Client: The target is the phage gp6-like head-tail connector protein from Bacillota.

Target sequence: MENYELLIECKKGLGISEGSNVFDGLLNQKIKAIKSYMKNAGVSDAKMEDDLAVGVIVMGVADLWQTSPGEVRFSPALNTLINQLTYDSEVT

Starting minibinder: MSIREKVFGIFEAVAKKLIEKGVDEKAVEMMLANLKSGSTDYLEDEPEEAQLQFLNGLENEDPKVWEEDVKGFVEARIKYKAAN

The predicted pose of the binder on its target:
């Protein structure tokens, strides 16, 4: 999924107007952070492009959305989903 | 005035308006910090043309849409802090 489409999906998940640009910088920052977290946890590049990964990314952005700058706290639900993607990546 | 200063000015004006409307000041200040941090990273990574496009987008957006989205962010943060 292209980065612009991912940005729109994040806006949908957070209840942000799709035509609003005020959060674009913050959204991009959080998307990069969650993708890095997923990659370090073992999610393959191929699996990162999977539709299931979109939902995980949106959830991760939502987890980061409510934290202070520099704080990172991920829910147990997010980690469970990342583990599932990591498992599927190993069975390729 | 730099592109960054203009962007930050827009964010500050929205934050001030929300505080004047009685939205929790601490939550608004946290929102402002998040917007500045995220926009700084975005602006630093992009060429000047993209920076100007981002600024023009903010300047041309309906302020009512921004205020509702930013208010929604602040209200969600208040709810999150109360739950945690």
């Amino acid at each position: 999924m292209e980065n612009y489409e991912l940005l729109i999906e994040c806006k949908k998940g957070l209840g942000i107007s799709e035509g609003s640009n005020v959060f674009d910088g913050l959204l991009n920052q959080k998307i990069k952070a969650i993708k890095s977290y997923m990659k370090n946890a073992g999610v393959s590049d191929a699996k990162m492009e999977d539709d299931l990964a979109v939902g995980v990314i949106v959830m991760g952005v939502a987890d980061l959305w409510q934290t202070s700058p520099g704080e990172v706290r991920f829910s147990p639900a997010l980690n469970t989903l990342i583990n599932q993607l990591t498992y599927d990546s190993e069975v390729t | 005035m730099s592109i960054r200063e203009k962007v930050f000015g827009i964010f500050e004006a929205v934050a001030k308006k929300l505080i004047e409307k009685g939205v929790d000041e601490k939550a608004v200040e946290m929102m402002l910090a998040n917007l500045k941090s995220g926009s700084t990273d975005y602006l630093e990574d992009e060429p000047e043309e993209a920076q100007l496009q981002f600024l023009n987008g903010l300047e041309n957006e309906d302020p009512k849409v921004w205020e509702e989205d930013v208010k929604g962010f602040v209200e969600a943060r208040i709810k999150y802090k109360a739950a945690n």

Consultant: Every structure and binding effect discussed here is predicted, not measured.

Client: What does mutating the binder's phenylalanine 73 to methionine do?

Consultant: Phe73, in helix 4, rests against target Phe23 and Trp65. The mutation is predicted to improve binding, and this candidate becomes the parent sequence. Met73 touches target Ile16 and Phe23, and the binder shifts, bringing its Tyr42 against target Leu26. A flexible chain may settle into this hydrophobic patch more easily than a ring.

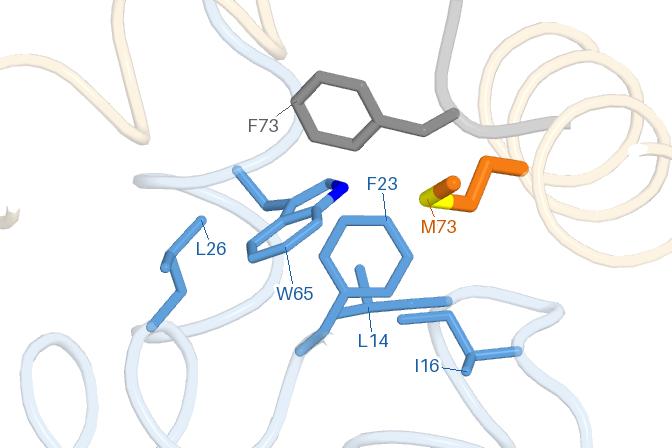
Phenylalanine 73 (gray) to methionine (orange), with target Ile16, Phe23 and Trp65 (blue). Each close-up shows one of several predicted models, with close polar atoms joined by dashes; only those that persist from model to model count as bonds in the text.

Client: And methionine 73 to tryptophan, with tyrosine 80 to threonine?

Consultant: Met73 touches target Ile16 and Phe23; Tyr80, along the same helix, hydrogen-bonds to target Asp63 and contacts Gln66. Predicted affinity decreases. Trp73 keeps both partners and adds target Leu14 and Trp65, but Thr80 has no lasting contact, perhaps because it is too short.

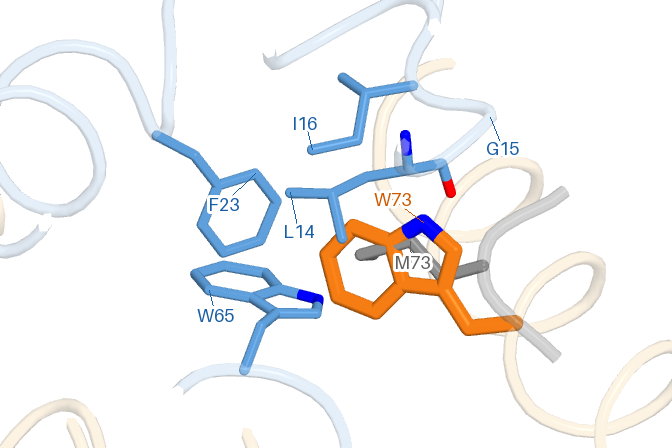
Methionine 73 to tryptophan, near target Leu14, Ile16, Phe23 and Trp65.

Client: What about alanine 76 to leucine?

Consultant: Ala76, in helix 4, meets target Leu14. This candidate is inferior by the score. Leu76 has the same partner, while hydrogen bonds rearrange along binder helix 2; the contacts give no clear explanation.

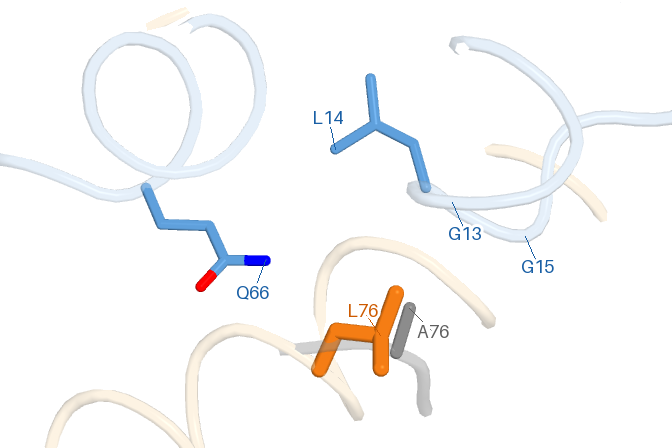
Alanine 76 to leucine, beside target Leu14.

Client: Serine 39 to lysine, plus arginine 77 to asparagine?

Consultant: Ser39, in helix 2, grazes target Leu26; Arg77, in helix 4, hydrogen-bonds to the backbone of target Gln66. The pair is predicted to impair binding severely. No reliable complex emerges, so neither mutation can be singled out.

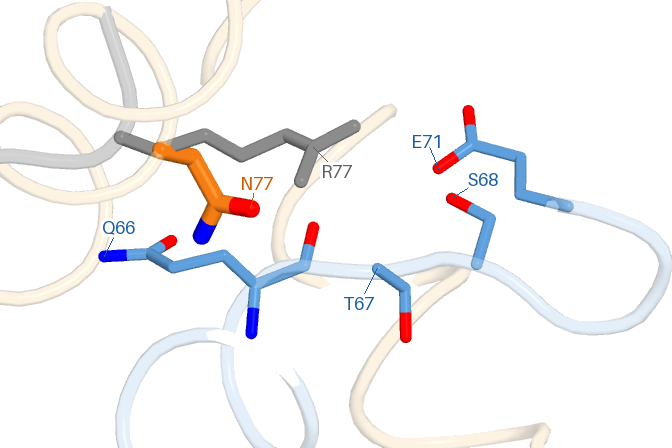
Arginine 77 to asparagine, overlaid on the parent pose near target Gln66.

Client: Phenylalanine 54 to tryptophan and leucine 58 to methionine?

Consultant: Both helix 3 residues touch target Val22, and Phe54 also meets target Phe23 and Leu26. The changes are expected to hurt. The binder's placement becomes uncertain; possibly this patch cannot accommodate the new shapes.

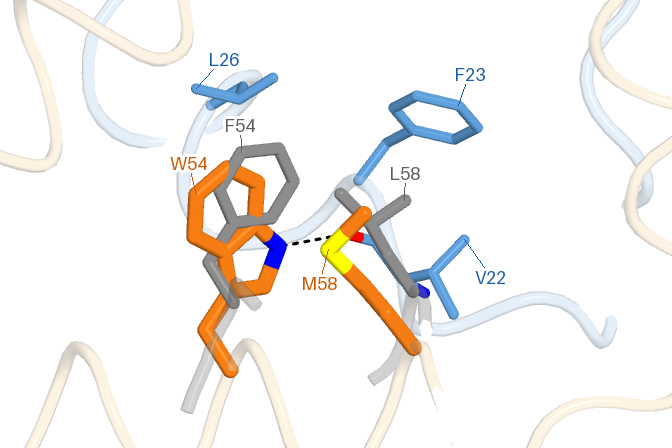
Phenylalanine 54 to tryptophan and leucine 58 to methionine, with target Val22, Phe23 and Leu26.

Client: How about tyrosine 42 to tryptophan with glutamate 61 to tyrosine?

Consultant: Tyr42, in helix 2, lies across target Gly25, Leu26 and Gln29, while the binder's loop residue Glu61 touches target Val22. Predicted affinity decreases sharply, leaving no trustworthy pose. Tryptophan may be too bulky against the target helix, though either mutation could be responsible.

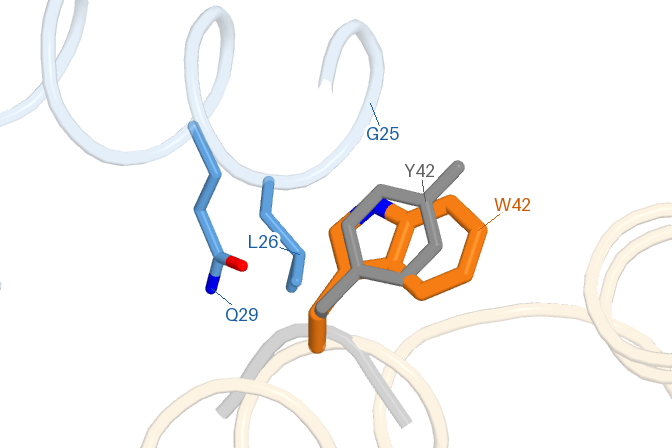
Tyrosine 42 to tryptophan, facing target Gly25, Leu26 and Gln29.

Client: Methionine 30 to tryptophan?

Consultant: Met30, in helix 2, makes no consistent target contact. Predicted affinity is essentially unchanged, and the parent sequence stays. Trp30 finds no partner either, which probably explains the indifference.

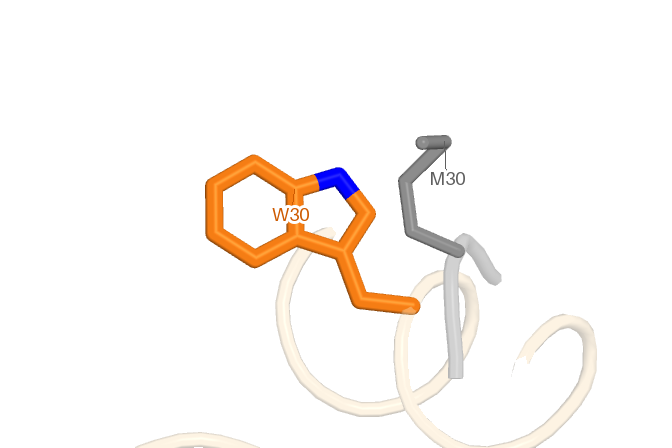
Methionine 30 to tryptophan, with the parent overlaid on the new pose and no target residue nearby.

Client: And glutamate 61 to tyrosine alone?

Consultant: Glu61 sits against target Val22. The candidate is about level by the score and is not adopted. Tyr61 keeps that contact and hydrogen-bonds to target Ser20, but binder Asp69 and Arg77 lose hydrogen bonds, perhaps cancelling the gain. This points to Trp42 as the problem in the earlier pair.

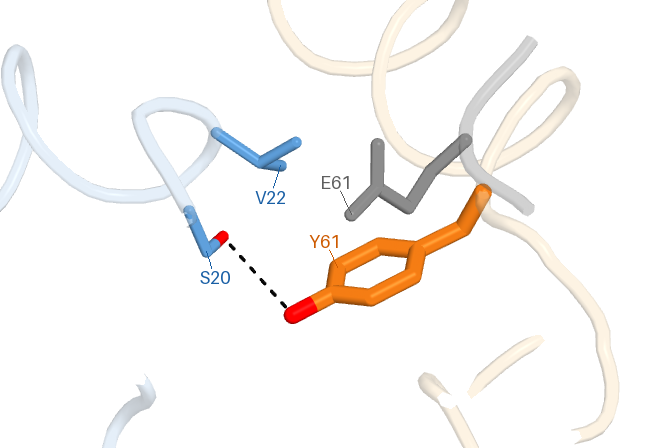
Glutamate 61 to tyrosine, near target Ser20 and Val22.

Client: Tyrosine 42 to phenylalanine, together with methionine 73 to histidine?

Consultant: Tyr42 covers target Gly25, Leu26 and Gln29; Met73 covers target Ile16 and Phe23. Together the mutations are predicted to diminish binding. With no dependable structure, both the missing hydroxyl and a polar histidine in a hydrophobic patch remain plausible causes.

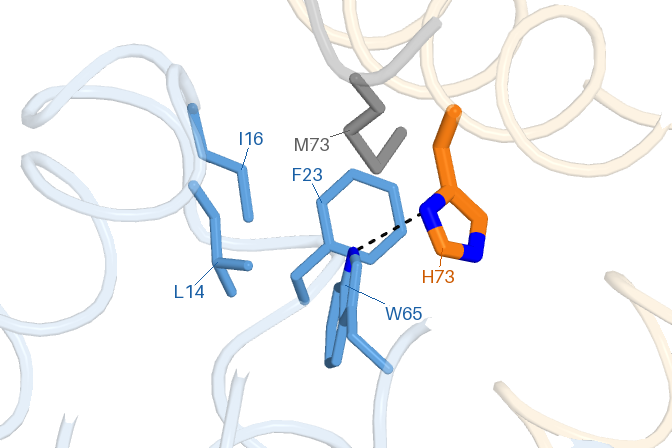
Methionine 73 to histidine, with target Ile16, Phe23 and Trp65.

Client: What does tyrosine 42 to asparagine do?

Consultant: Besides its ring packing, Tyr42 hydrogen-bonds through its backbone to target Gln29. This mutation is expected to hurt badly, and the docking becomes unreliable. Asparagine has the same backbone, so the broad tyrosine side chain is probably what matters.

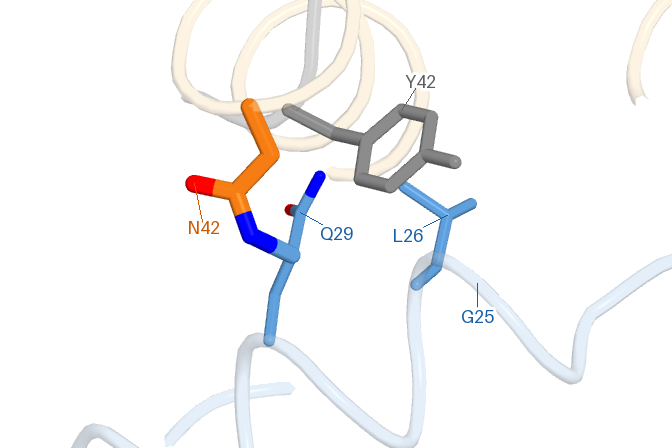
Tyrosine 42 to asparagine, beside target Gly25, Leu26 and Gln29.

Client: Tyrosine 42 to isoleucine and tyrosine 80 to glutamate?

Consultant: Tyr42 lies over target Gly25, Leu26 and Gln29, and Tyr80 over target Asp63 and Gln66. This candidate is far inferior by the score, with no credible pose. Losing two rings likely costs packing, and glutamate may repel target Asp63.

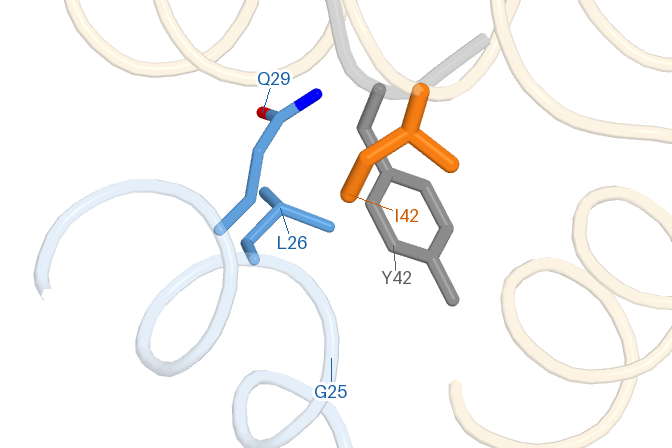
Tyrosine 42 to isoleucine, overlaid on the parent pose by target Gly25, Leu26 and Gln29.

Client: Aspartate 45 to alanine with arginine 77 to leucine?

Consultant: Asp45, in helix 2, only brushes target Gln29; Arg77 leans on target Gln66 and bonds to its backbone. Predicted affinity increases greatly, making this the parent sequence. Ala45 remains marginal, and Leu77 keeps the packing without the hydrogen bond. Binder Lys81 now bonds to that backbone, Tyr80 reaches target Thr67, and binder Phe11 meets target Phe23. Shedding two charges may make the interface cheaper to bury, but their contributions cannot be separated.

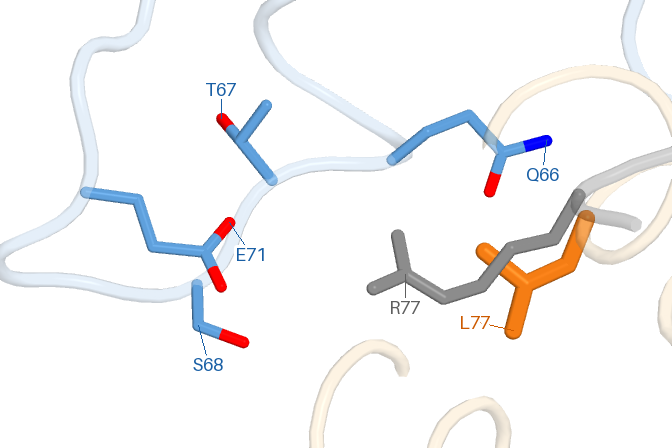
Arginine 77 to leucine, near target Gln66 and Thr67.

Client: Then alanine 45 to valine and phenylalanine 54 to tyrosine?

Consultant: Ala45 skims target Gln29; Phe54 sits among target Val22, Phe23 and Leu26. The pair is predicted to diminish binding greatly. No convincing complex results; burying a hydroxyl among nonpolar residues could be costly, as could valine's weaker preference for helices.

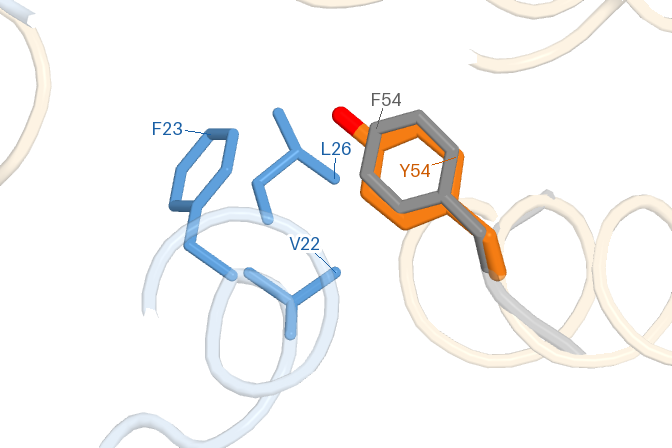
Phenylalanine 54 to tyrosine, overlaid on the parent pose with target Val22, Phe23 and Leu26.

Client: What about tyrosine 80 to glutamine?

Consultant: Tyr80 hydrogen-bonds to target Asp63 and presses against it, Gln66 and Thr67. Predicted affinity decreases steeply. Gln80 touches and bonds to target Gln66 alone, and binder Lys81 loses its links to target Gln66 and Glu71. Despite hydrogen bonds gained by binder Asp69, the ring's wider reach seems hard to replace.

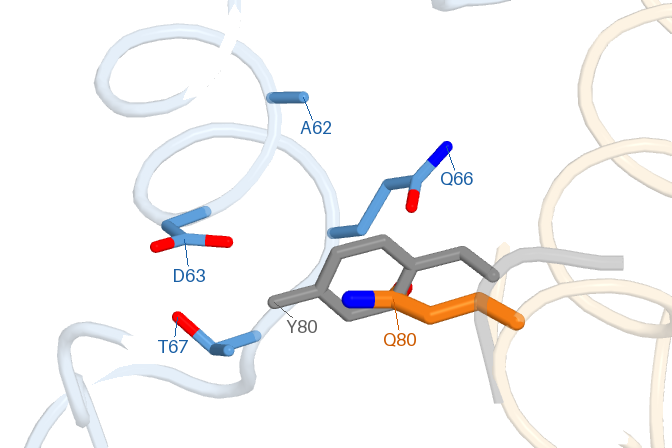
Tyrosine 80 to glutamine, with target Asp63, Gln66 and Thr67.

Client: Serine 39 to asparagine, plus tyrosine 42 to leucine?

Consultant: Ser39 hardly reaches target Leu26, whereas Tyr42 spans target Gly25, Leu26 and Gln29. These mutations are expected to hurt substantially. The pose is unresolved, but the earlier single mutation at 42 makes losing tyrosine the likelier cause.

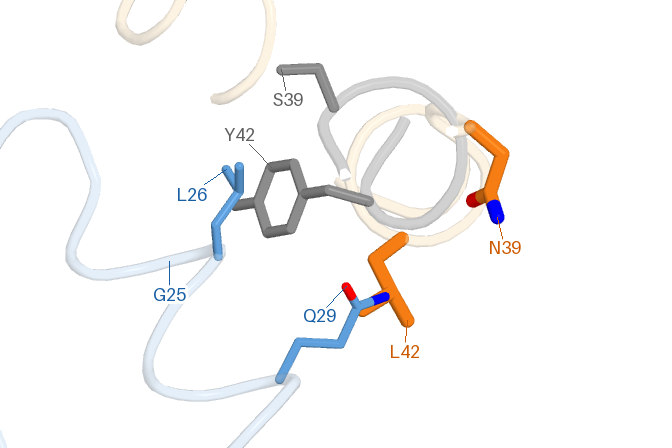
Tyrosine 42 to leucine and serine 39 to asparagine, overlaid on the parent pose near target Gly25, Leu26 and Gln29.

Client: Glycine 38 to valine?

Consultant: Gly38, in helix 2, makes only glancing contact with target Leu26, Gln29 and Lys30. Valine is predicted to boost binding and joins the parent sequence. It nestles against target Leu26, Lys30 and Trp65, apparently filling space that glycine leaves empty.

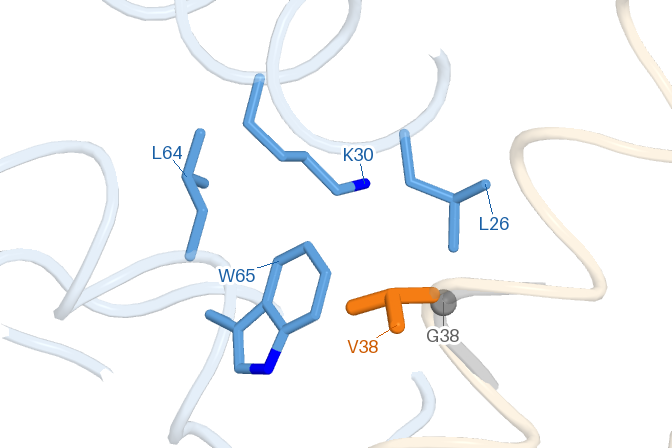
Glycine 38 to valine, among target Leu26, Lys30 and Trp65.

Client: Phenylalanine 11 to tyrosine and leucine 77 to valine?

Consultant: Phe11, in helix 1, touches target Phe23; Leu77 touches target Gln66. This candidate is superior by the score, so both mutations carry forward. Each keeps its partner, while binder Asn34 gains a hydrogen bond to target Gln66, the binder's Tyr42 backbone bonds to target Gln29, and binder Leu58 reaches target Phe23. The benefit may be indirect, and neither mutation can claim it alone.

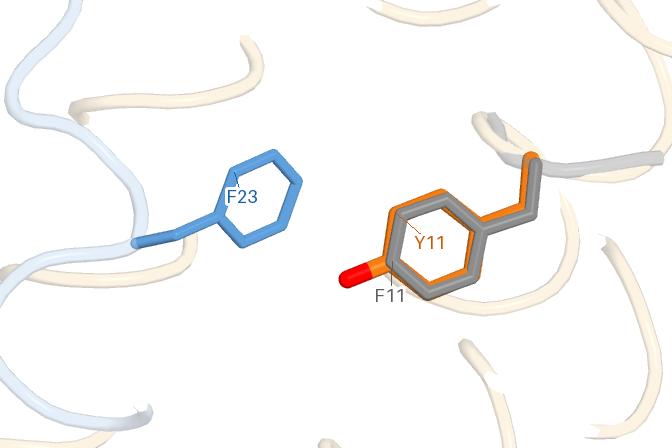
Phenylalanine 11 to tyrosine, beside target Phe23.

Client: Aspartate 41 to lysine with lysine 81 to arginine?

Consultant: Asp41, in helix 2, forms a salt bridge with target Lys30 and a backbone hydrogen bond to Gln29; Lys81, in binder helix 4, bonds to the backbone of target Gln66. The pair is predicted to impair binding. Lys41 retains only the backbone bond, and Arg81 holds no stable contact. Both losses probably count, and Lys41 may repel target Lys30.

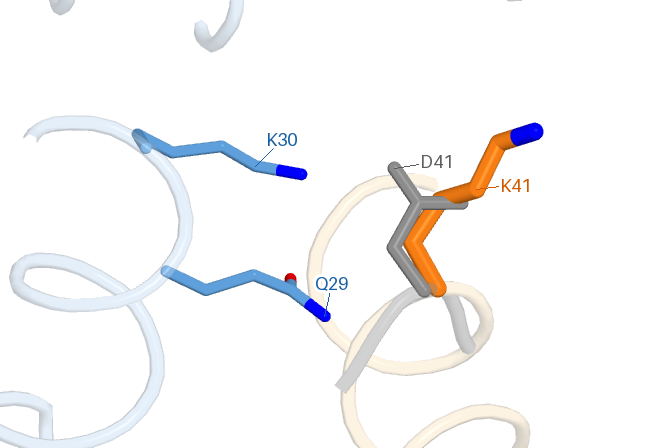
Aspartate 41 to lysine, near target Gln29 and Lys30.

Client: And valine 38 to histidine?

Consultant: Val38 contacts target Leu26, Lys30 and Trp65. Predicted affinity decreases. His38 hydrogen-bonds to target Lys30 and the Trp65 backbone but leaves Leu26, and binder Asn34 loses target Gln66. Compact nonpolar packing seems worth more here than added hydrogen bonds.

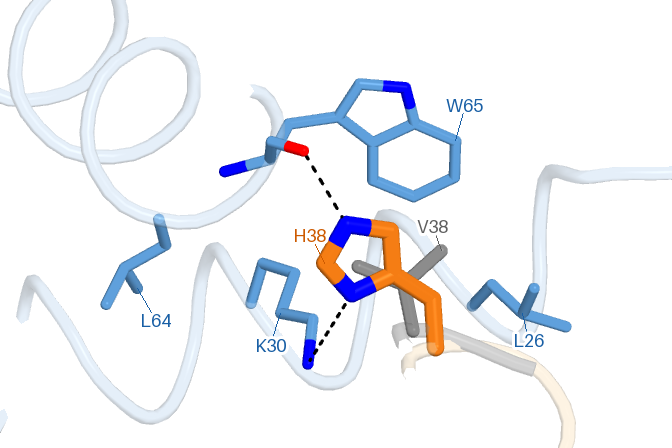
Valine 38 to histidine, among target Leu26, Lys30 and Trp65.

Client: Which candidate ranks highest overall?

Consultant: The one carrying Tyr11, Val38, Ala45, Met73 and Val77. It is far superior to the start by the score, and its interface is confidently predicted.

Final sequence: MSIREKVFGIYEAVAKKLIEKGVDEKAVEMMLANLKSVSTDYLEAEPEEAQLQFLNGLENEDPKVWEEDVKGMVEAVIKYKAAN

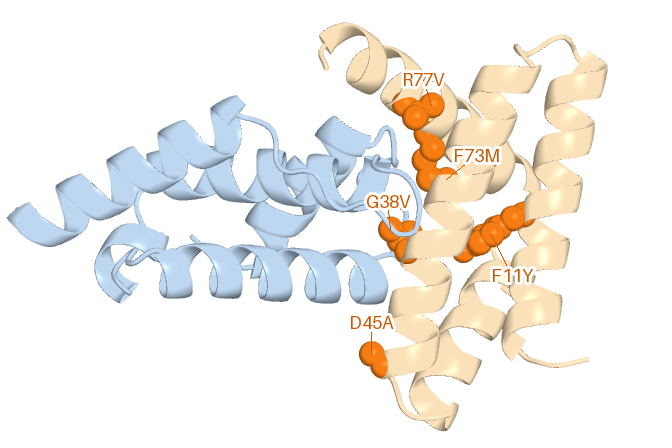
The final complex, with the target pale blue, the binder pale orange and side chains differing from the start as orange spheres.

Client: So what does this target want from a binder?

Consultant: The predictions favor hydrophobic cover for target Ile16, Val22, Phe23 and Leu26, supplied by binder Leu35, Phe54, Leu58, a flexible methionine at 73 and a compact valine at 38. They strongly favor tyrosine at 42, against the target helix, and at 80, reaching target Asp63. Around that core, they keep binder Asp41 paired with target Lys30, binder Asp69 with target Ser17 and Ser20, and binder Asn34 and Lys81 with target Gln66. Alanine at 45 and an aliphatic residue at 77 also fare well, though only paired mutations support them.

They disfavor replacing either tyrosine, leucine at 76 and histidine at 38. Less certainly, they argue against a larger or more polar ring at 54, rings at 73 and a positive charge at 41. An extra hydrogen bond is not expected to help reliably when it costs packing.